The target is a DUF711 family protein from Chloroflexota.

Target sequence: MAPFPAIAQSIGTALEKLIGAEFGARGTLFAAGFVTDCINRAHFPRIGFSGLMLPVLEDATLAARSAYSLDSLLLYSTVCGTGLDTIPLPGDITVDALAAILLDLATLAVKLNKPLTARLIPLPGFQAGEITRFNFPYFANARVLDVNANALKIFETDTQVEFKNDSRT

Starting minibinder: DEEDEEVPIVFVTVTFDKERNVFIIRKEVIRVKRRDLKEFLREMRRLFRKLYGGGFRGWDRYFDFLEQNPDYKKINFFLFEN

Here is the predicted structure of the unmutated complex.
């Protein structure tokens, strides 16, 4: 994991200063891409995943904002270094919904030829829209995200889905 | 008895098989008695450190979170391999 030399307090705050608006507003995707490029040009050789990380529960500004959705974060992962990072999810999320989120991220990874990962945090006792109440020094409290993702209930153990990663037309 | 309560541990893994051009989705559930959960999580932390070489620090923090919140009724692990 590459360190961010400019991340003294909050990457979310740095992005907001760059765009002059809250994280999640128009311009956030550009800002994430711009900062990622700056980090890549300034940094030492890559070890594992490199570039900008957007850890929702581990950044106070990201945790405090609500102008983004899970879809926004998937979009930002196309220009950042890690994918979905410390994402607060409802505790009653189904296994199929979790698999659907991972499949969306995997699709991006394959199409972009980019290593991505996911840290999803289902939170027992919390529903979408509720604010967490962590007693844990590394997590800031955030609004649990709406997954909006029960479309893939047909998945079973060892499900295989054909996906041709050919040139687009 | 709470110590005999089984906690479901859910594993969701997505991999892409480049030779066959298929996504492989695996969903596995194992059940661990609550009295064994602390040792199970310790072993899982060792496994994840071996698999990721300590390079993805978010897993260590997730294990720390789980240890601080031992009353979970279900634990989920999510693995993506590219």
């Amino acid at each position: 994991m590459a360190p961010f030399p400019a991340i003294a307090q909050s990457i979310g705050t740095a992005l907001e200063k760059l765009i002059g608006a809250e994280f999640g507003a128009r311009g956030t995707l550009f800002a994430a891409g711009f900062v990622t490029d700056c980090i890549n040009r300034a940094h030492f050789p890559r070890i594992g995943f490199s570039g900008l990380m957007l850890p929702v529960l581990e950044d106070a500004t990201l945790a405090a904002r609500s102008a983004y959705s899970l879809d926004s974060l998937l979009l930002y992962s196309t220009v950042c270094g890690t994918g979905l990072d410390t994402i607060p999810l409802p505790g009653d999320i189904t296994v199929d919904a979790l698999a659907a989120i991972l499949l969306d991220l995997a699709t991006l990874a394959v199409k972009l030829n980019k290593p991505l990962t996911a840290r999803l945090i289902p939170l027992p006792g919390f529903q979408a829209g509720e604010i967490t109440r962590f007693n844990f020094p590394y997590f800031a409290n955030a609004r649990v995200l709406d997954v909006n993702a029960n479309a893939l209930k047909i998945f079973e153990t060892d499900t295989q889905v054909e996906f041709k990663n050919d040139s687009r037309t | 008895d709470e110590e005999d309560e089984e906690v479901p541990i859910v594993f969701v893994t997505v991999t892409f098989d480049k030779e066959r051009n298929v996504f492989i989705i695996r969903k596995e559930v194992i059940r661990v008695k609550r009295r064994d959960l602390k040792e199970f999580l310790r072993e899982m932390r060792r496994l994840f450190r071996k698999l990721y070489g300590g390079g993805f620090r978010g897993w260590d923090r997730y294990f720390d979170f789980l240890e601080q919140n031992p009353d979970y009724k279900k634990i989920n692990f999510f693995l993506f391999e590219n």

All structures and binding effects here are computed rather than measured.

Tyr62Arg + Gln68Met in the binder, compared with the starting design, produces much looser predicted binding. Tyr62 originally rests on the target's Ile121, and Gln68 on its Phe136. The candidate has no reliable pose, though a charge may suit the greasy Ile121 surface poorly.

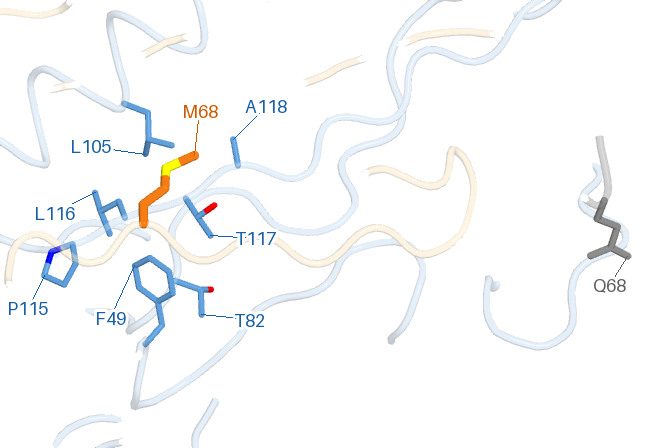
Gln68Met, overlaid on the earlier pose, with target Phe49, Leu116 and Thr117 (old side chain gray, new orange, target blue). Throughout, dashed lines are the polar contacts of just the one model drawn; the text goes by what most predictions agree on, which may be fewer bonds.

Relative to the starting design, Gln68Glu + Asn82Phe makes the predicted interaction stronger. Glu68 stays on the target's Phe136 but loses a hydrogen bond to its Asn135 backbone. Position 82 trades a bond to the target's Lys114 backbone for packing on Ala109 and Val110, a nonpolar patch that plausibly suits a ring. This candidate becomes the incumbent.

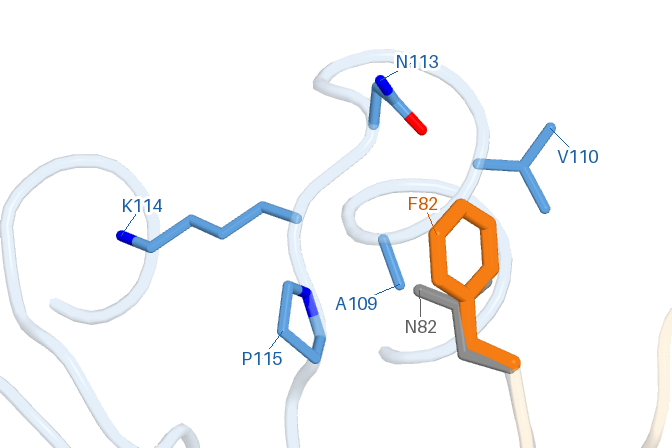
Asn82Phe beside target Ala109, Val110 and Lys114.

For Asn21Asp + Arg26Lys, we'd expect binding on par with the incumbent's. Asp21 keeps the backbone pairing with the target's Phe163 and adds contact with its Lys164, while either residue at 26 only grazes the target's Asp158. Neither replacement is kept.

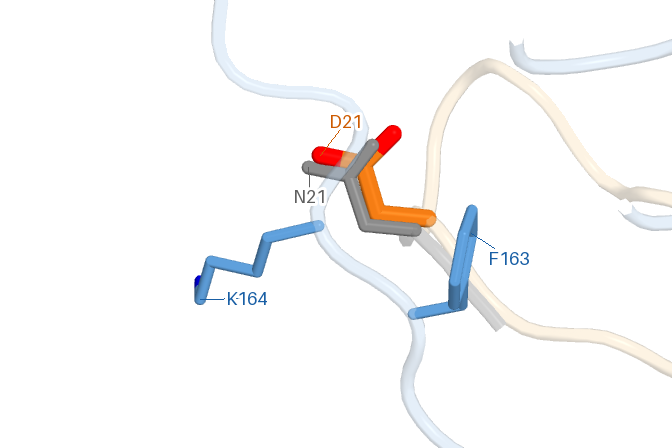
Asn21Asp with target Phe163 and Lys164.

Gly58Ala + Asn69Ser gives roughly equivalent predicted binding, so the incumbent stays. Ala58 packs against the target's Arg119, where glycine made a backbone hydrogen bond, perhaps an even trade. Position 69 has no lasting contact either way.

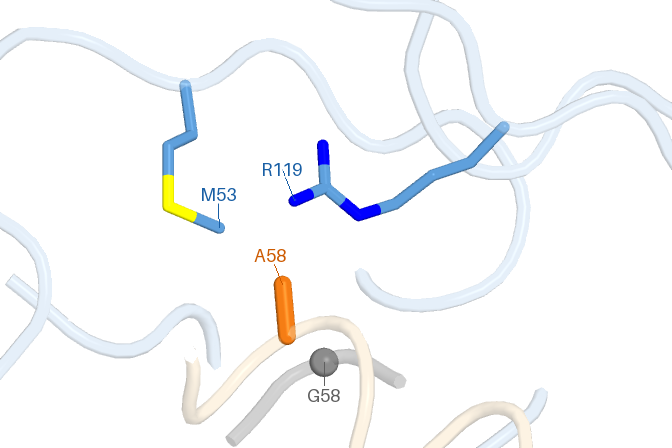
Gly58Ala near target Met53 and Arg119.

Phe23Leu + Gly55Ile makes the modelled interaction far weaker than the incumbent's, with no dependable pose. Phe23, on the binder's second strand, sits among the target's Leu103, Ala106, Val110 and Phe163, a space leucine may underfill. Isoleucine could also strain the loop at Gly55.

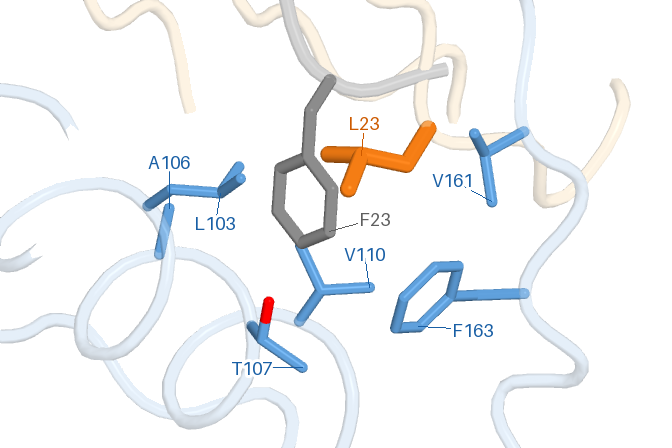
Phe23Leu among target Leu103, Ala106, Val110 and Phe163.

With Lys27Asn + Asn76Ala, we'd expect much stronger binding than the incumbent's. Position 27 gives up a salt bridge to the target's Asp96, packs on its Phe155 and pairs backbones with its Thr159. Ala76, on the third strand, lies against the target's Leu98, where asparagine touched Pro122.

The second strand also slides two residues along the target's edge strand: binder Asn21 now pairs with Asn165, Phe23 with Phe163, and Ile25 with Val161. On the first strand, Pro8 reaches the target's Val95 and Val10 its Ala99. This new register may explain the gain, though neither replacement is tested alone. Both carry forward.

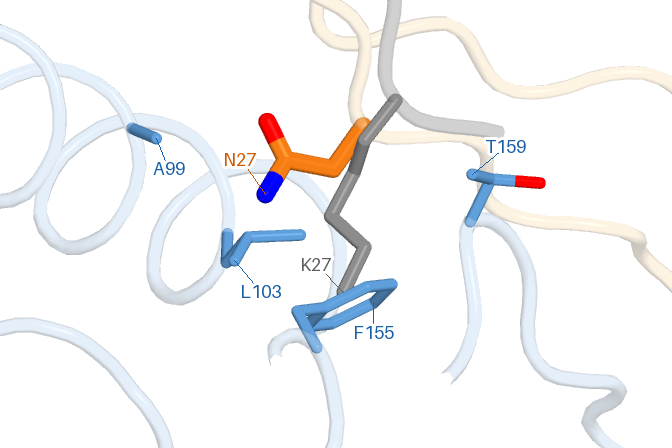
Lys27Asn with target Phe155 and Thr159, the old binder laid onto the new pose.

Arg20Asp + Tyr62Gly, compared with the new incumbent, produces much looser predicted binding. Asp20 loses the salt bridge to the target's Glu162 and may repel it. Gly62 gives up tyrosine's packing on the target's Arg119 and Ile121 and its hydrogen bond to the Leu120 backbone. The binder slips toward its earlier pose.

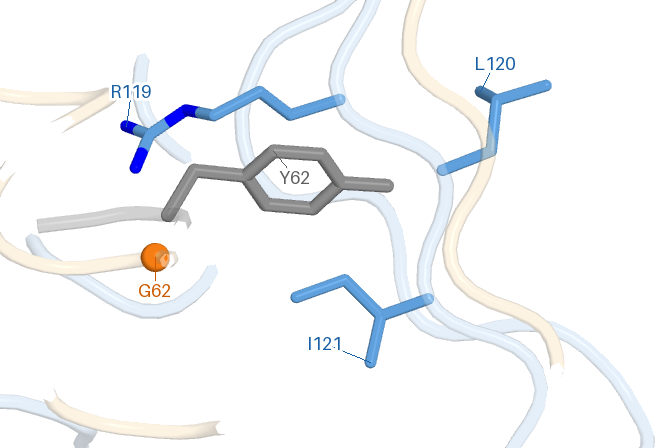
Tyr62Gly with target Arg119, Leu120 and Ile121.

Relative to the incumbent, Val10Trp + Gly58Thr makes the computed interaction far weaker. Trp10 keeps the target's Val95 but loses Ala99, and may be too bulky to lie against that helix. Thr58 swaps the backbone bond to the target's Arg119 for packing, much as alanine did without penalty in the earlier pose. The pose shifts here too.

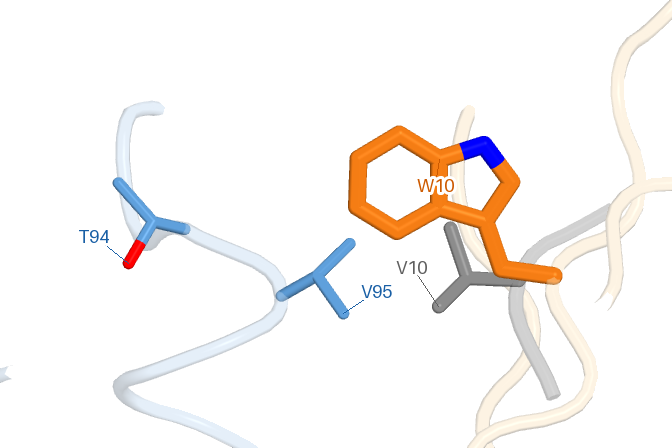
Val10Trp by target Thr94 and Val95, the old binder laid onto the new pose.

For Arg61Trp + Phe65Met, we'd expect binding well below the incumbent's. Both sit on the binder's second helix, Arg61 against the target's Tyr138 and Phe65 among its Ile121, Phe134, Phe136 and Phe139. Flexible methionine may fit that aromatic cluster poorly, but with no trustworthy pose this is conjecture.

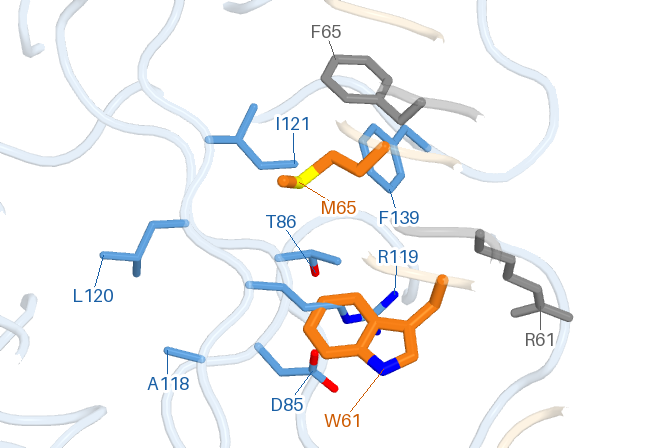
Arg61Trp + Phe65Met, overlaid on the earlier pose, with target Arg119, Ile121 and Phe139.

Asn21Ser + Phe77Val produces much looser modelled binding than the incumbent. Ser21 loses asparagine's hydrogen bonds and packing with the target's Asn165 and pairs with its Phe163, as in the old register. Position 77 only brushes the target's Leu102 either way, so any effect there may come through the binder's own fold.

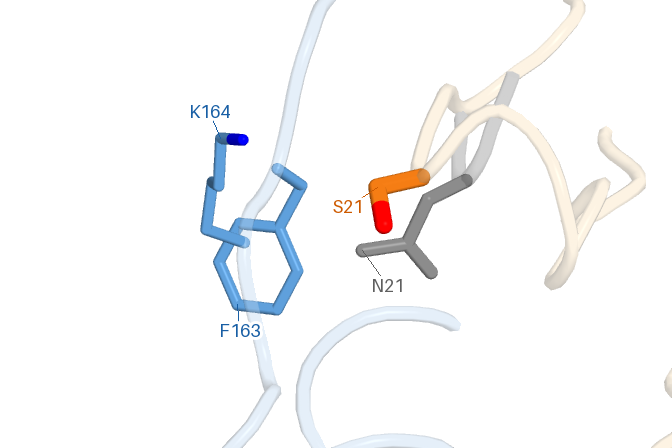
Asn21Ser with target Phe163 and Lys164, the old binder laid onto the new pose.

Against the incumbent, Ile25Tyr + Phe65Val makes the predicted interaction far weaker, and no convincing pose emerges. Ile25 nestles against the target's Ala106, Val110 and Phe163, where tyrosine may be too large and polar. Valine at 65 probably cannot span the target's aromatic cluster.

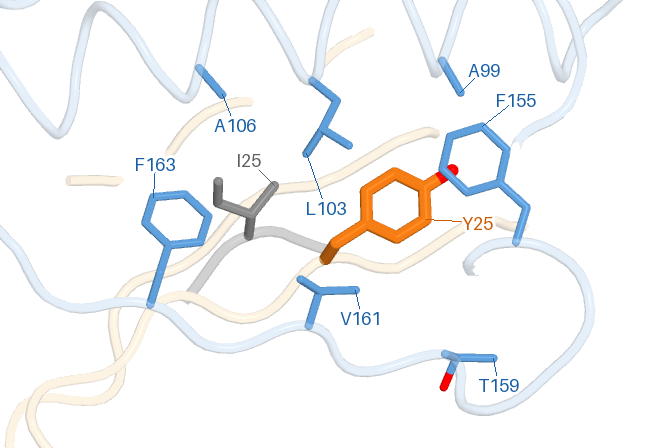
Ile25Tyr among target Leu103, Ala106, Phe155 and Phe163.

With Arg26Met + Phe77Tyr, we'd expect much weaker binding than the incumbent's. In this register Arg26 packs on and hydrogen-bonds to the target's Gln160, whereas Met26 holds no stable contact. Tyr77 only skims the target's Leu102 and Ala118. These local changes don't clearly explain so large a drop.

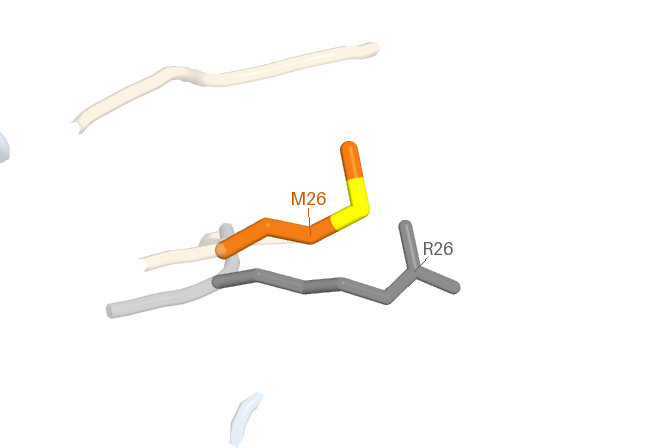
Arg26Met, the old binder laid onto the new pose, with no target residue close enough to draw.

Phe56Leu + Phe65Tyr, compared with the incumbent, gives much looser predicted binding. Leu56 leaves the target's Met53 and makes a backbone hydrogen bond to its Arg119. Tyr65 stays in the aromatic cluster but trades the target's Ile121 for Leu123, and the pose shifts. A hydroxyl may be unwelcome in so nonpolar a site.

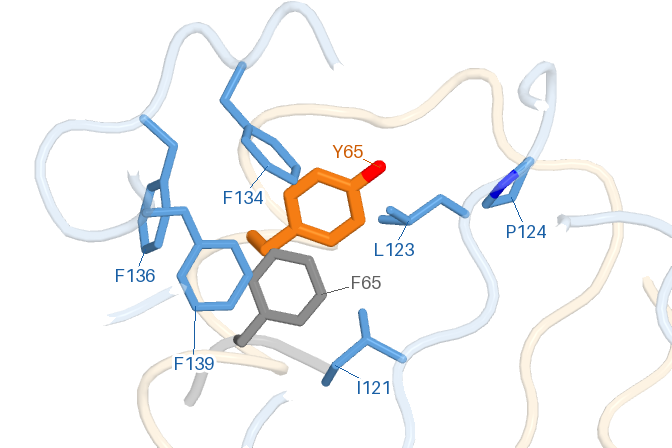
Phe65Tyr with target Ile121, Leu123, Phe134, Phe136 and Phe139.

Relative to the incumbent, Tyr62Ser + Phe82Tyr makes the modelled interaction far weaker. Ser62 hydrogen-bonds to the target's Arg119 but loses the ring's packing and the bond to Leu120. Phe82 now only grazes the target's Pro115, whereas Tyr82 packs on its Ala109 and Val110 and bonds to Asn113. Those gains come with a slide toward the earlier pose, so extra local contacts need not mean a better design.

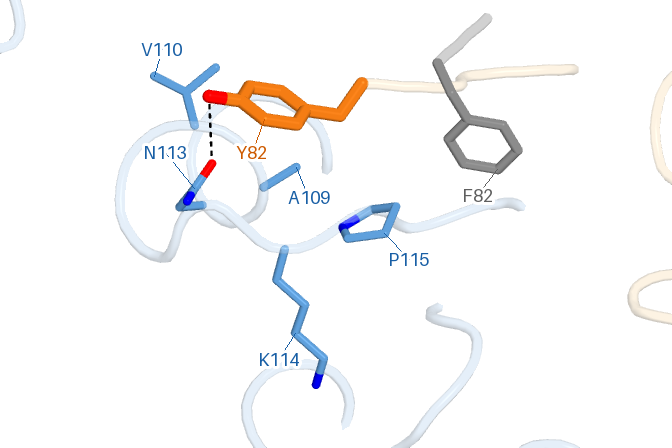
Phe82Tyr with target Ala109, Val110 and Asn113, the old binder laid onto the new pose.

For Phe23Leu + Ala76Glu, we'd expect far weaker binding than the incumbent's, and the pose cannot be placed reliably. Leucine removes the ring lying on the target's Val110 and Asn165, while glutamate would push a charge against its nonpolar Leu98. Either could be responsible.

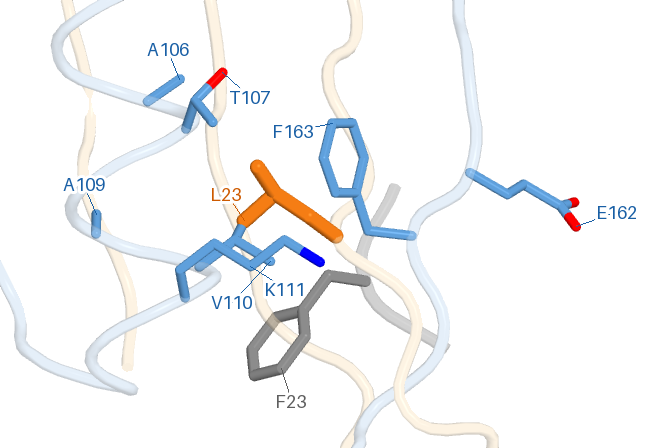
Phe23Leu, overlaid on the earlier pose, with target Ala106, Val110 and Phe163.

Asn21Asp + Glu68Gln produces much looser computed binding than the incumbent. Gln68 keeps the contact with the target's Phe136, but Asp21 abandons its Asn165 for Phe163 as the pose shifts. Aspartate was tolerated in the old register, so asparagine may matter specifically for holding the new one.

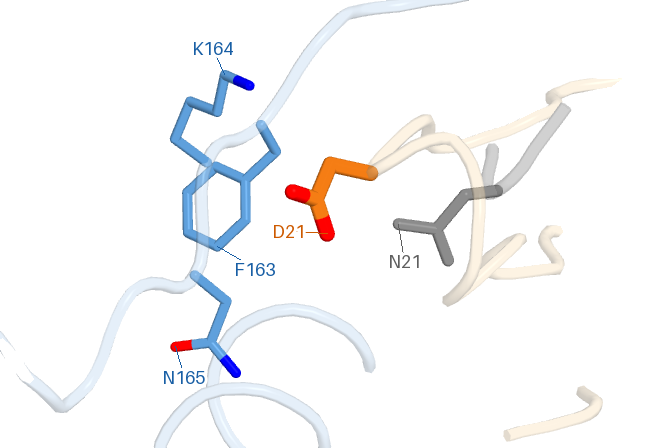
Asn21Asp with target Phe163, Lys164 and Asn165, the old binder laid onto the new pose.

Relative to the incumbent, Glu68Gln + Tyr72Met makes the predicted interaction stronger. Gln68 again rests on the target's Phe136. Met72, in the loop after the second helix, packs on the target's Pro122 where tyrosine touched Pro124, perhaps because a flexible chain settles there more easily. Binder Val22 also gains the target's Lys164. Both replacements are kept, and their success points to Asp21 as the previous candidate's likelier problem.

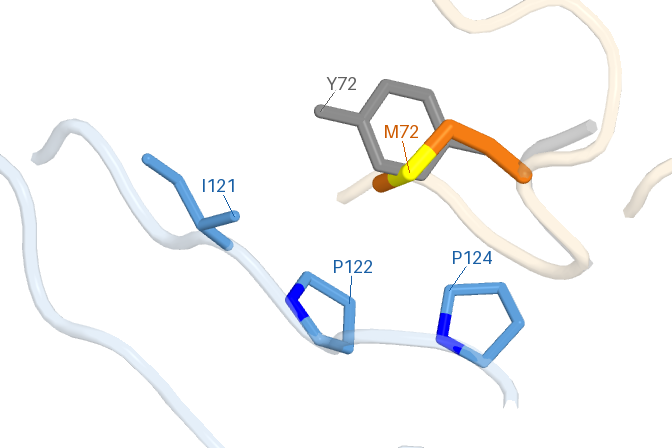
Tyr72Met with target Ile121, Pro122 and Pro124.

That candidate is the best overall, with a confidently modelled interface and far stronger predicted binding than the start. It carries Lys27Asn + Tyr72Met + Asn76Ala + Asn82Phe, with position 68 back to glutamine.

Final minibinder: DEEDEEVPIVFVTVTFDKERNVFIIRNEVIRVKRRDLKEFLREMRRLFRKLYGGGFRGWDRYFDFLEQNPDMKKIAFFLFEF

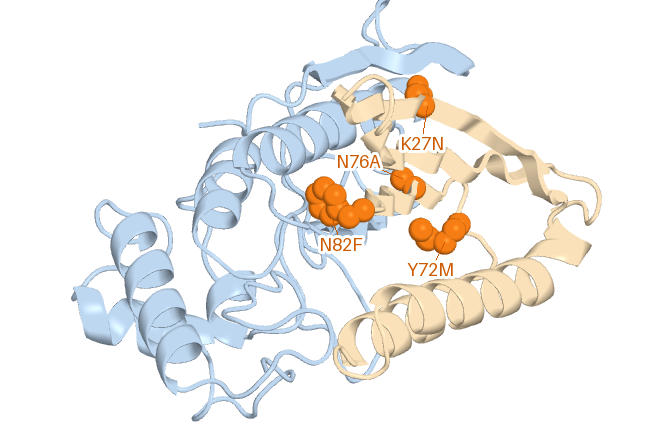
The final complex, target pale blue and binder pale orange, with side chains that differ from the start as orange spheres.

Since every replacement came paired, preferences at single positions are inferences. The predictions favor a binder strand paired with the target's edge from Asp158 to Asn165, with asparagines at binder positions 21 and 27 holding its ends. Between them they favor Phe23 and Ile25 for nonpolar packing, with Arg20 and Arg26 reaching the target's Glu162 and Gln160.

Against the target's helix from Val95 to Val110, they favor compact nonpolar side chains at binder positions 10 and 76, alongside the retained Phe78 and Phe80. On the binder's second helix, they favor Tyr62 by the target's Arg119 and Leu120 and Phe65 in its aromatic cluster, followed by Met72 on its Pro122.

They disfavor shrinking the rings at binder positions 23, 62 and 65, adding a hydroxyl at 65, adding bulk at 10 or 25, and placing acids at 20, 21 or 76. Above all, they disfavor replacements that let the binder slip back toward its original register, even when it picks up contacts on the way.